A minibinder against a bacterial retaining alpha-galactosidase

The starting design was a 73-residue, three-helix minibinder that lay with its first helix along a bacterial retaining alpha-galactosidase.

Target sequence: MSQGTRCRQLAQYVIFESPLNMLCDNPTNYMKEPLCTNFIAKIPTVWDETIAISAEVAKHIVVARRSGKDWYIGGMTDWDKRAVEVDLSFLPAGTYKVEYFVDGINADKVAMDFKHGEAPFKSGEKLTVHMAPGGGFAAKLSLVK

Starting binder: DNDEEAEYSYLVSVAMIKIISAMLKRKGLTKGRFSNAEMAEYDRHVREIAAQIRGMSRDEALDRIEKFAARLQ

Structure prediction before any mutation:
Amino acid sequence: MSQGTRCRQLAQYVIFESPLNMLCDNPTNYMKEPLCTNFIAKIPTVWDETIAISAEVAKHIVVARRSGKDWYIGGMTDWDKRAVEVDLSFLPAGTYKVEYFVDGINADKVAMDFKHGEAPFKSGEKLTVHMAPGGGFAAKLSLVK
Amino acid sequence: DNDEEAEYSYLVSVAMIKIISAMLKRKGLTKGRFSNAEMAEYDRHVREIAAQIRGMSRDEALDRIEKFAARLQ
Repeated sequence: MSQGTRCRQLAQYVIFESPLNMLCDNPTNYMKEPLCTNFIAKIPTVWDETIAISAEVAKHIVVARRSGKDWYIGGMTDWDKRAVEVDLSFLPAGTYKVEYFVDGINADKVAMDFKHGEAPFKSGEKLTVHMAPGGGFAAKLSLVK
Repeated sequence: DNDEEAEYSYLVSVAMIKIISAMLKRKGLTKGRFSNAEMAEYDRHVREIAAQIRGMSRDEALDRIEKFAARLQ
């Protein structure tokens, strides 16, 4: 069985309120991947809102959390791969710069490597996110003005 | 061992899924808002189950997680 993806680990920092989420991985390994460590460093430890935007009993969860005007989303699946719909209707009206980490956006044959990117999305959009077995995804959403 | 820590970390993340799902079901919801107090409760539950399952086999841990989550409903 897979030990979970790097994106799942990033999602845990959004969903579980602990900057010392050492339960998931060795901190030295995180220090060797600047994209991941830079993202973790941005994650707030104090949240203003928390919304479970998607859940299936005991099989997957997608949680959004807000700190100030910034939002973070973390999603995790059990050992089954999943495609989940992430509905951005919880966001205040506007266009958001979305920095994301995903297991494999279109379920291609890219192994357990994560994909990182930035793209604009509007509030109210519905996005399909693919998670590998034992996978996840994470995102930071900031309003463009 | 790195494999043991990765297995433990994975099991804790499974507990995270089951506990938040159980708390939603307790509210009669499949999605929705959590207050800061509810998120503090969630954090306590995750820390508690993480402590209970350290050192357990996968099967033992999953059984304990299931029973733990069931009590929250």

On helix 1, binder M16, I17 and I20 covered a largely hydrophobic patch that included target I15, F16, I61 and M76, while binder Y10 lay against target R8 and W79. The following loop made backbone hydrogen bonds to target T50 and A52. Helix 2 leaned on target F16, and helix 3 reached target W79. All structures and binding outcomes here were computed rather than measured.

1. The binder bearing I20V was predicted to hold the target far less well than the starting design. Valine still touched target I61 from helix 1, but it is a carbon shorter and probably filled the space less snugly. Nearby, binder I17 lost contact with target H60.

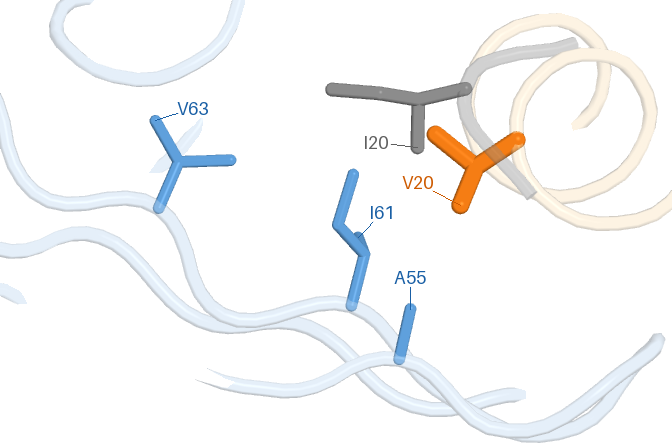
I20V, with the old side chain in gray, the new one in orange, and target A55, I61 and V63 in blue. In every panel, a dashed line is a polar contact in that particular model; the text goes by what most predictions agree on, which may be fewer bonds.

2. With M39Q+D43R, the modelled interaction was severely undermined. On helix 2, binder Q39 added a hydrogen bond to target T50, which methionine had simply rested against, and position 43 traded contact with target F16 for a salt bridge to E17. The new polar bonds may not have repaid the cost of shedding water, though neither change could be blamed alone.

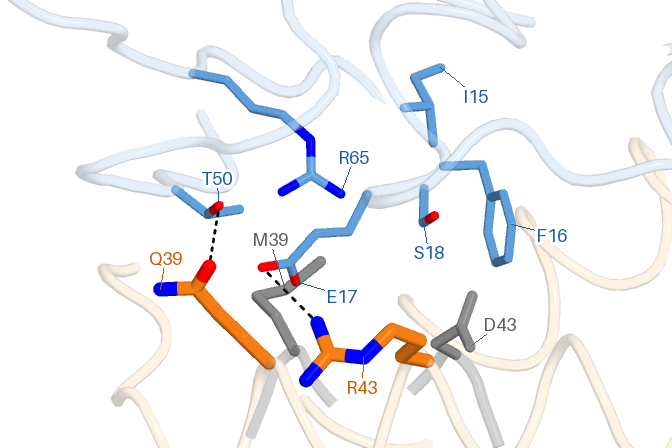
M39Q+D43R beside target F16, E17 and T50.

3. In mutant D3N, predicted binding was preserved. Either residue, at the start of helix 1, only grazed target Q3, so the charge there presumably mattered little. The starting design remained the running best.

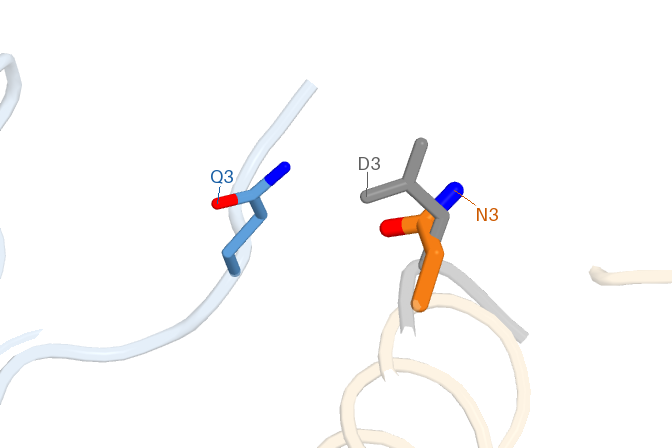
D3N beside target Q3.

4. The model suggested that A6E enhanced recognition of the target. The helix 1 alanine had rested on target Q3, whereas glutamate only brushed target S2, R8 and Q9. Target R8 also switched its hydrogen bond from binder S13 to S9. A negative charge near that arginine may have helped, but the contacts offered no firm explanation. This candidate became the running best, and A6E was carried forward.

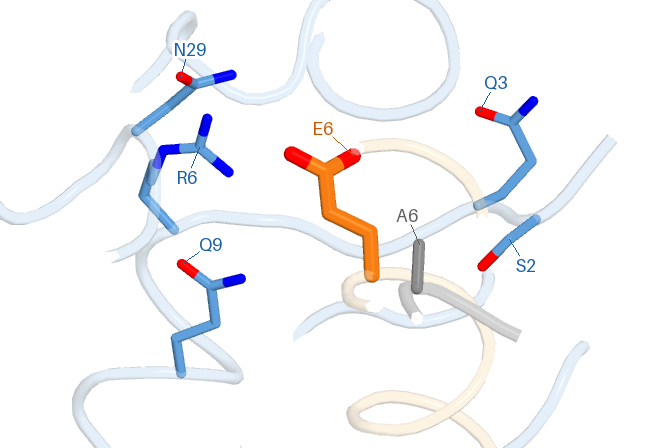
A6E among target S2, Q3, R6, Q9 and N29.

5. R33E+R58G seemed to diminish predicted affinity sharply. In the binder loop, R33 had formed a salt bridge with target E49 and lain against I51; glutamate gave up both and brought like charges together. On helix 3, glycine removed only glancing contacts with the start of the target chain. The charge reversal was the likelier cause, although it was not tested alone.

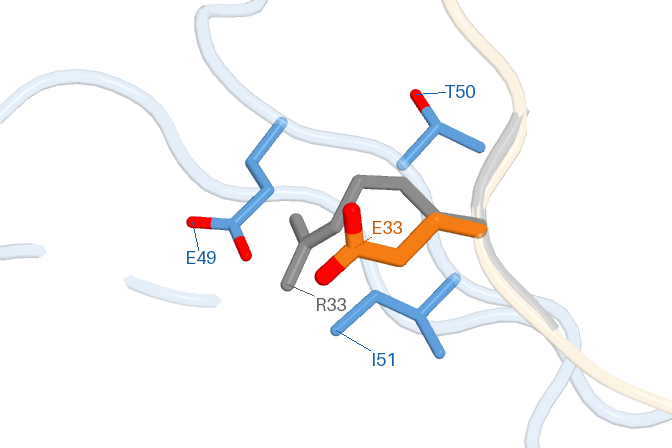
R33E beside target E49, T50 and I51.

6. R47A could be thought of as neutral for predicted binding. The helix 2 arginine had leaned on target F16 and hydrogen-bonded to S18, while alanine scarcely reached target F16 and M22. Those arginine contacts were apparently dispensable, but the change was not kept.

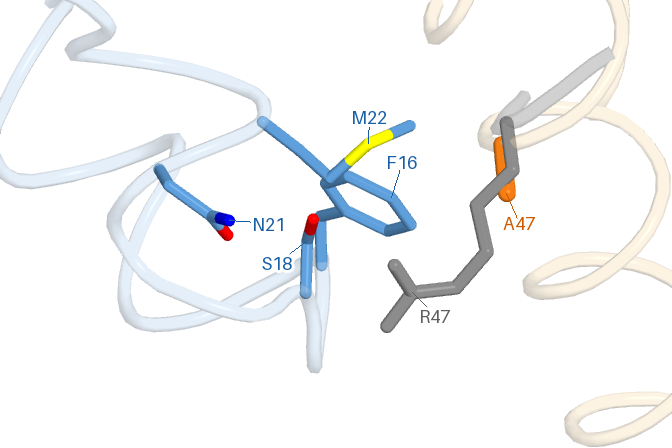
R47A near target F16, S18 and M22.

7. The candidate bearing D43R+V46A was expected to bind far more weakly than the running best. At binder position 43, arginine replaced a like-charge approach to target E17 with a salt bridge, yet both changed residues lost contact with target F16. Uncovering that ring plausibly outweighed the better charge pairing. D43R had now appeared in two badly weakened candidates, which cast suspicion on it without isolating it.

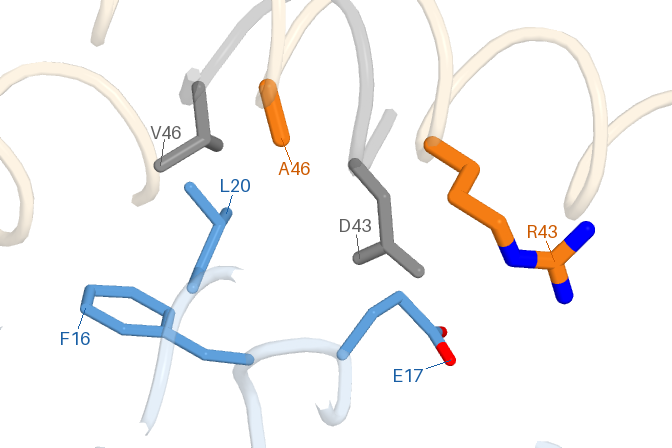
D43R+V46A beside target F16, E17 and L20.

8. Owing to S21L, the computed interaction was greatly weakened. The helix 1 serine had touched target A58 and hydrogen-bonded to the backbone of A55. Leucine touched more of the target, from A55 through A58 and also I61, but could not make that bond, and binder I17 lost target A58. The site probably suited a small polar residue better than a bulky one.

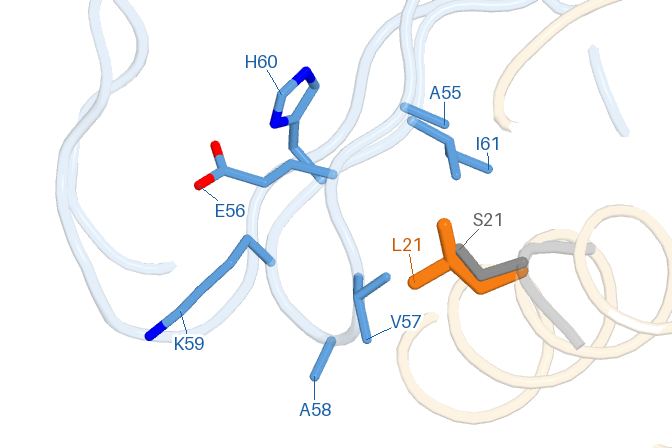
S21L beside the target stretch from A55 to I61.

9. Mutant E7Q retained about the same predicted binding and was not adopted. Glutamate had skimmed target S2 and glutamine skimmed target Q3, which suggested that this helix 1 position was peripheral.

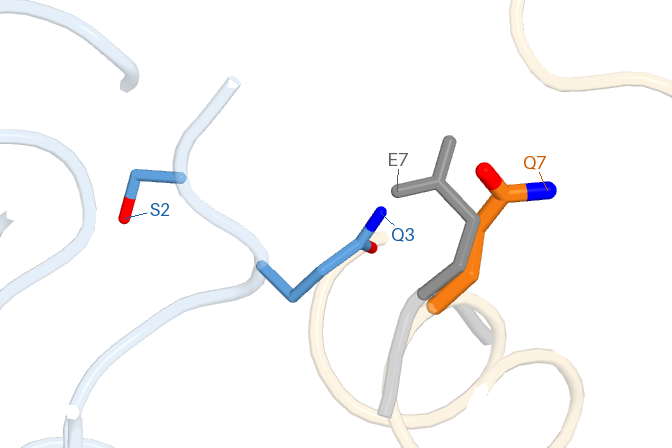
E7Q near target S2 and Q3.

10. The model indicated that Y10L had little effect on recognition. Leucine kept the tyrosine's contacts with target R8 and G134, and replaced its hydrogen bond to the target W79 backbone with packing against that residue. Binder L11, V14 and R58 also closed on the tryptophan, perhaps making up for the lost bond. The running best kept its tyrosine.

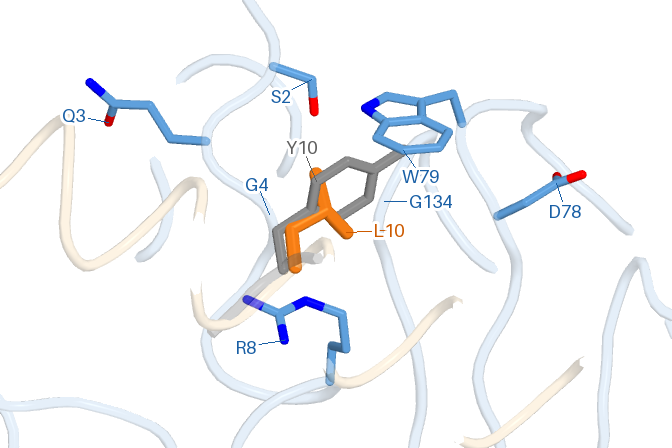
Y10L among target R8, W79 and G134.

11. R47K appeared to leave computed affinity intact and was not retained. Lysine still lay against target F16 but lacked the hydrogen bond to target S18. As with alanine here, losing that bond seemed to cost little.

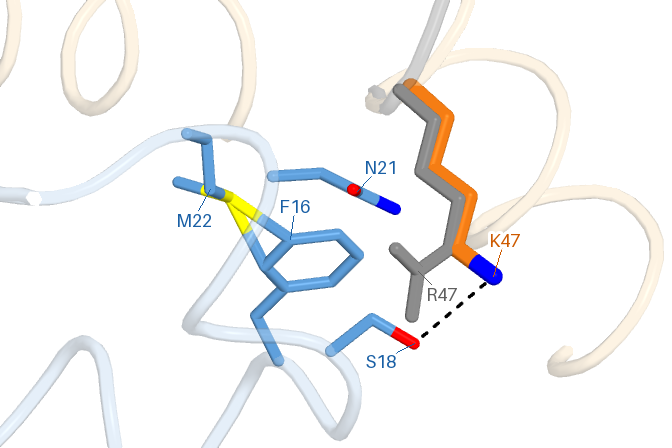
R47K near target F16, S18 and M22.

12. I17V amounted to a large downgrade in predicted binding. From helix 1, the isoleucine had reached target A58, K59, H60, I61, M76 and T77; valine kept only H60, I61 and M76. So much lost with a single carbon suggested a closely fitted pocket.

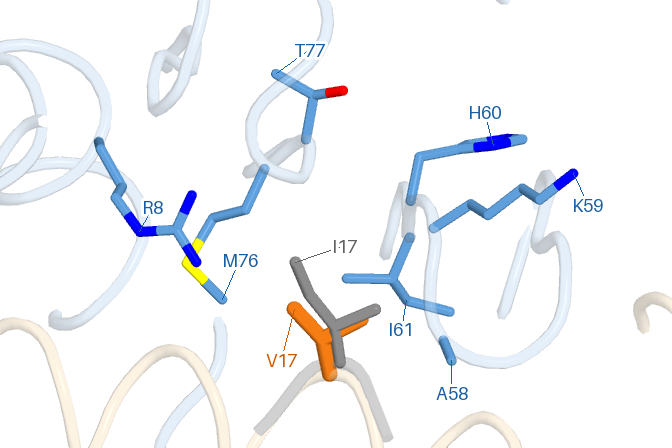
I17V among target A58, K59, H60, I61, M76 and T77.

13. The binder carrying Y10W+K31A was predicted to hold the target about as well as the running best. Tryptophan met target W79 but gave up the tyrosine's hydrogen bond and its contacts with target R8 and G134. In the loop, alanine hardly reached target I53, where lysine had rested. Both positions looked tolerant, unless their effects cancelled, and neither change was kept.

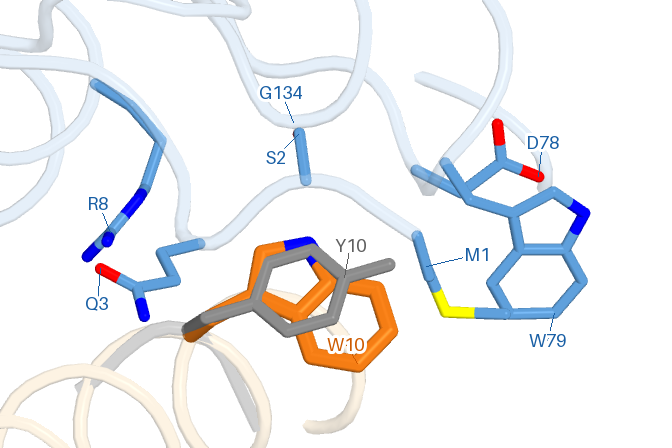
Y10W near target R8, W79 and G134.

14. According to the model, Y10M+I20M improved recognition of the target. Binder M10 lost the tyrosine's hydrogen bond but settled among target Q3, R8, D78, W79 and G134. Binder M20 kept target I61 and extended to V63. Between them, binder S13 gained hydrogen bonds to target R8 and Q12 while losing some packing, and binder L11 met target W79. Flexible methionines may have followed these surfaces more closely, though the credit could not be divided. Both changes joined A6E in the new running best.

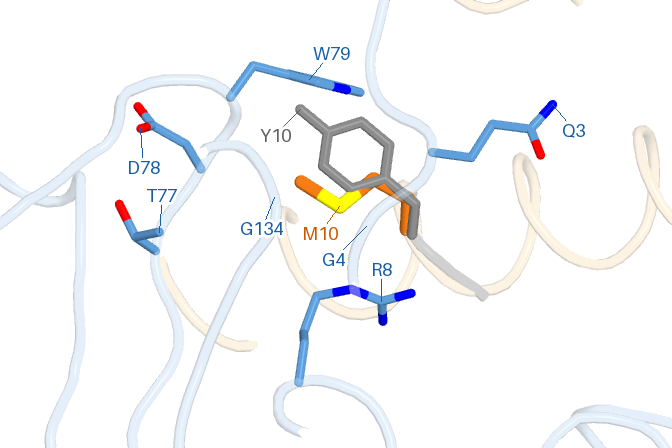
Y10M among target Q3, R8, D78, W79 and G134.

15. N36L+R58H seemed to leave predicted affinity where it was. On helix 2, leucine only skirted target W47 and D48, as asparagine had. On helix 3, histidine kept the arginine's contact with target W79 but lost target M1, apparently a minor partner. The pair was not carried forward.

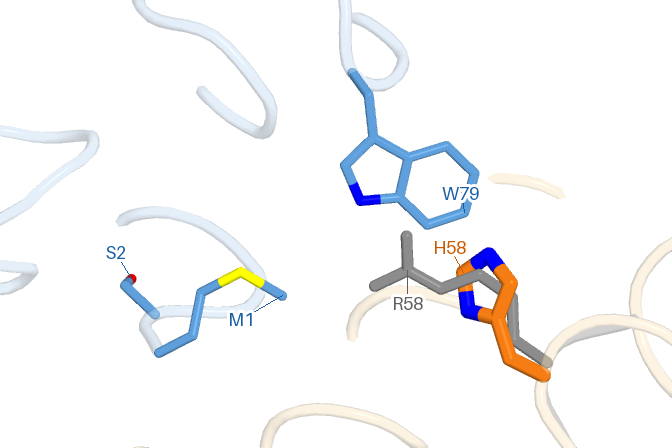
R58H near target M1, S2 and W79.

16. V46L+A50I counted as neutral for modelled binding. Binder L46 stayed on target F16, while position 50, also on helix 2, moved its contact from target M22 to F16. Extra bulk around an already covered ring seemed to add nothing, and the running best stood.

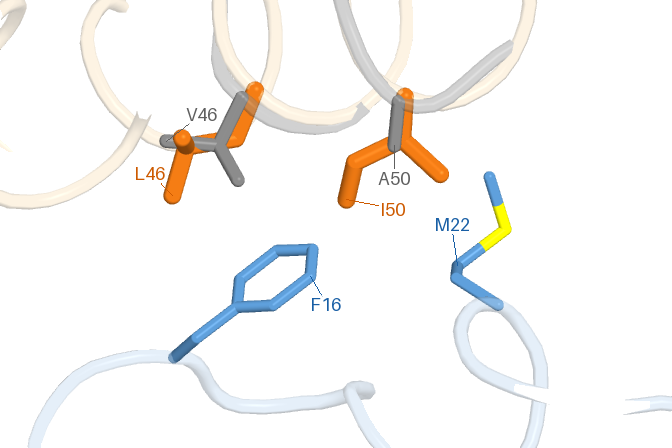
V46L+A50I beside target F16 and M22.

17. The candidate with E5F was expected to bind about as tightly as the running best and was not kept. Glutamate had only brushed target L23 and C24, whereas phenylalanine rested against L23. This early turn of helix 1 may have been too exposed for the new contact to count.

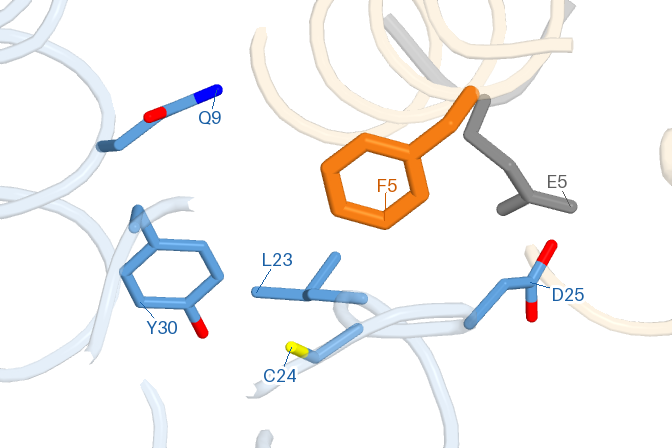
E5F near target L23, C24 and Y30.

18. With E5D+L62M, the predicted interaction was essentially undisturbed. Binder D5 came near the like charge of target D25, while methionine took over leucine's contact with target W79 from helix 3. Binder K18 also gained a hydrogen bond to the backbone of target A58. Any repulsion was presumably mild or offset, and neither change was retained.

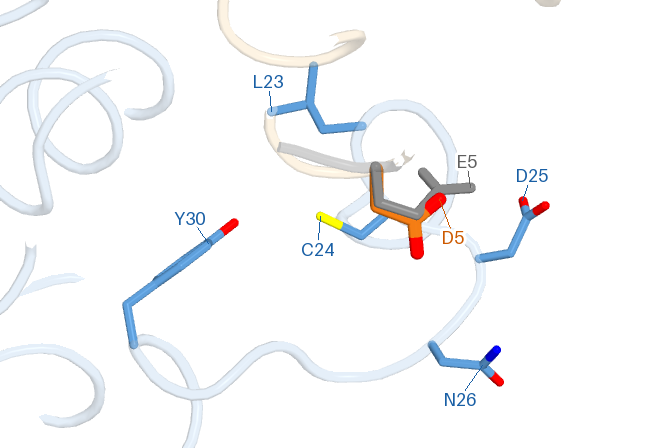
E5D near target L23, C24 and D25.

The best design overall was candidate 14, carrying A6E+Y10M+I20M. It was predicted to bind far better than the starting design, and its interface was modelled with confidence.

Final binder: DNDEEEEYSMLVSVAMIKIMSAMLKRKGLTKGRFSNAEMAEYDRHVREIAAQIRGMSRDEALDRIEKFAARLQ

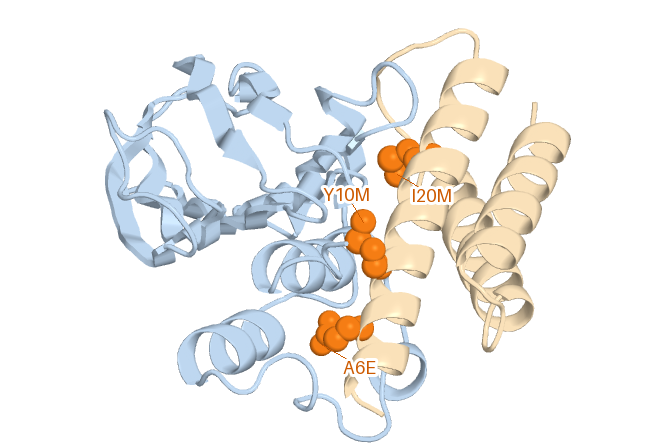
The final complex, with the target in pale blue, the binder in pale orange, and the side chains of A6E+Y10M+I20M as orange spheres.

The predictions favored a well-filled hydrophobic face on binder helix 1: isoleucine at 17 against target I61 and M76, and methionines at 10 and 20, which improved the design together, against target W79 and V63 respectively. Around these they favored glutamate at binder position 6 and a small, hydrogen-bonding serine at 21. The best design also kept the loop's backbone pairing, binder R33 opposite target E49, and helix 2 over target F16, where valine or leucine served at binder position 46.

They argued against shortening binder position 17 or 20 to valine, or placing leucine at 21. Less certainly, since these came in pairs, they disfavored R33E, D43R and V46A, and left M39Q and R58G in doubt. Changes at binder positions 3, 5, 7 and 47 made little difference, and a new salt bridge or a wider set of contacts was no guarantee of better predicted binding.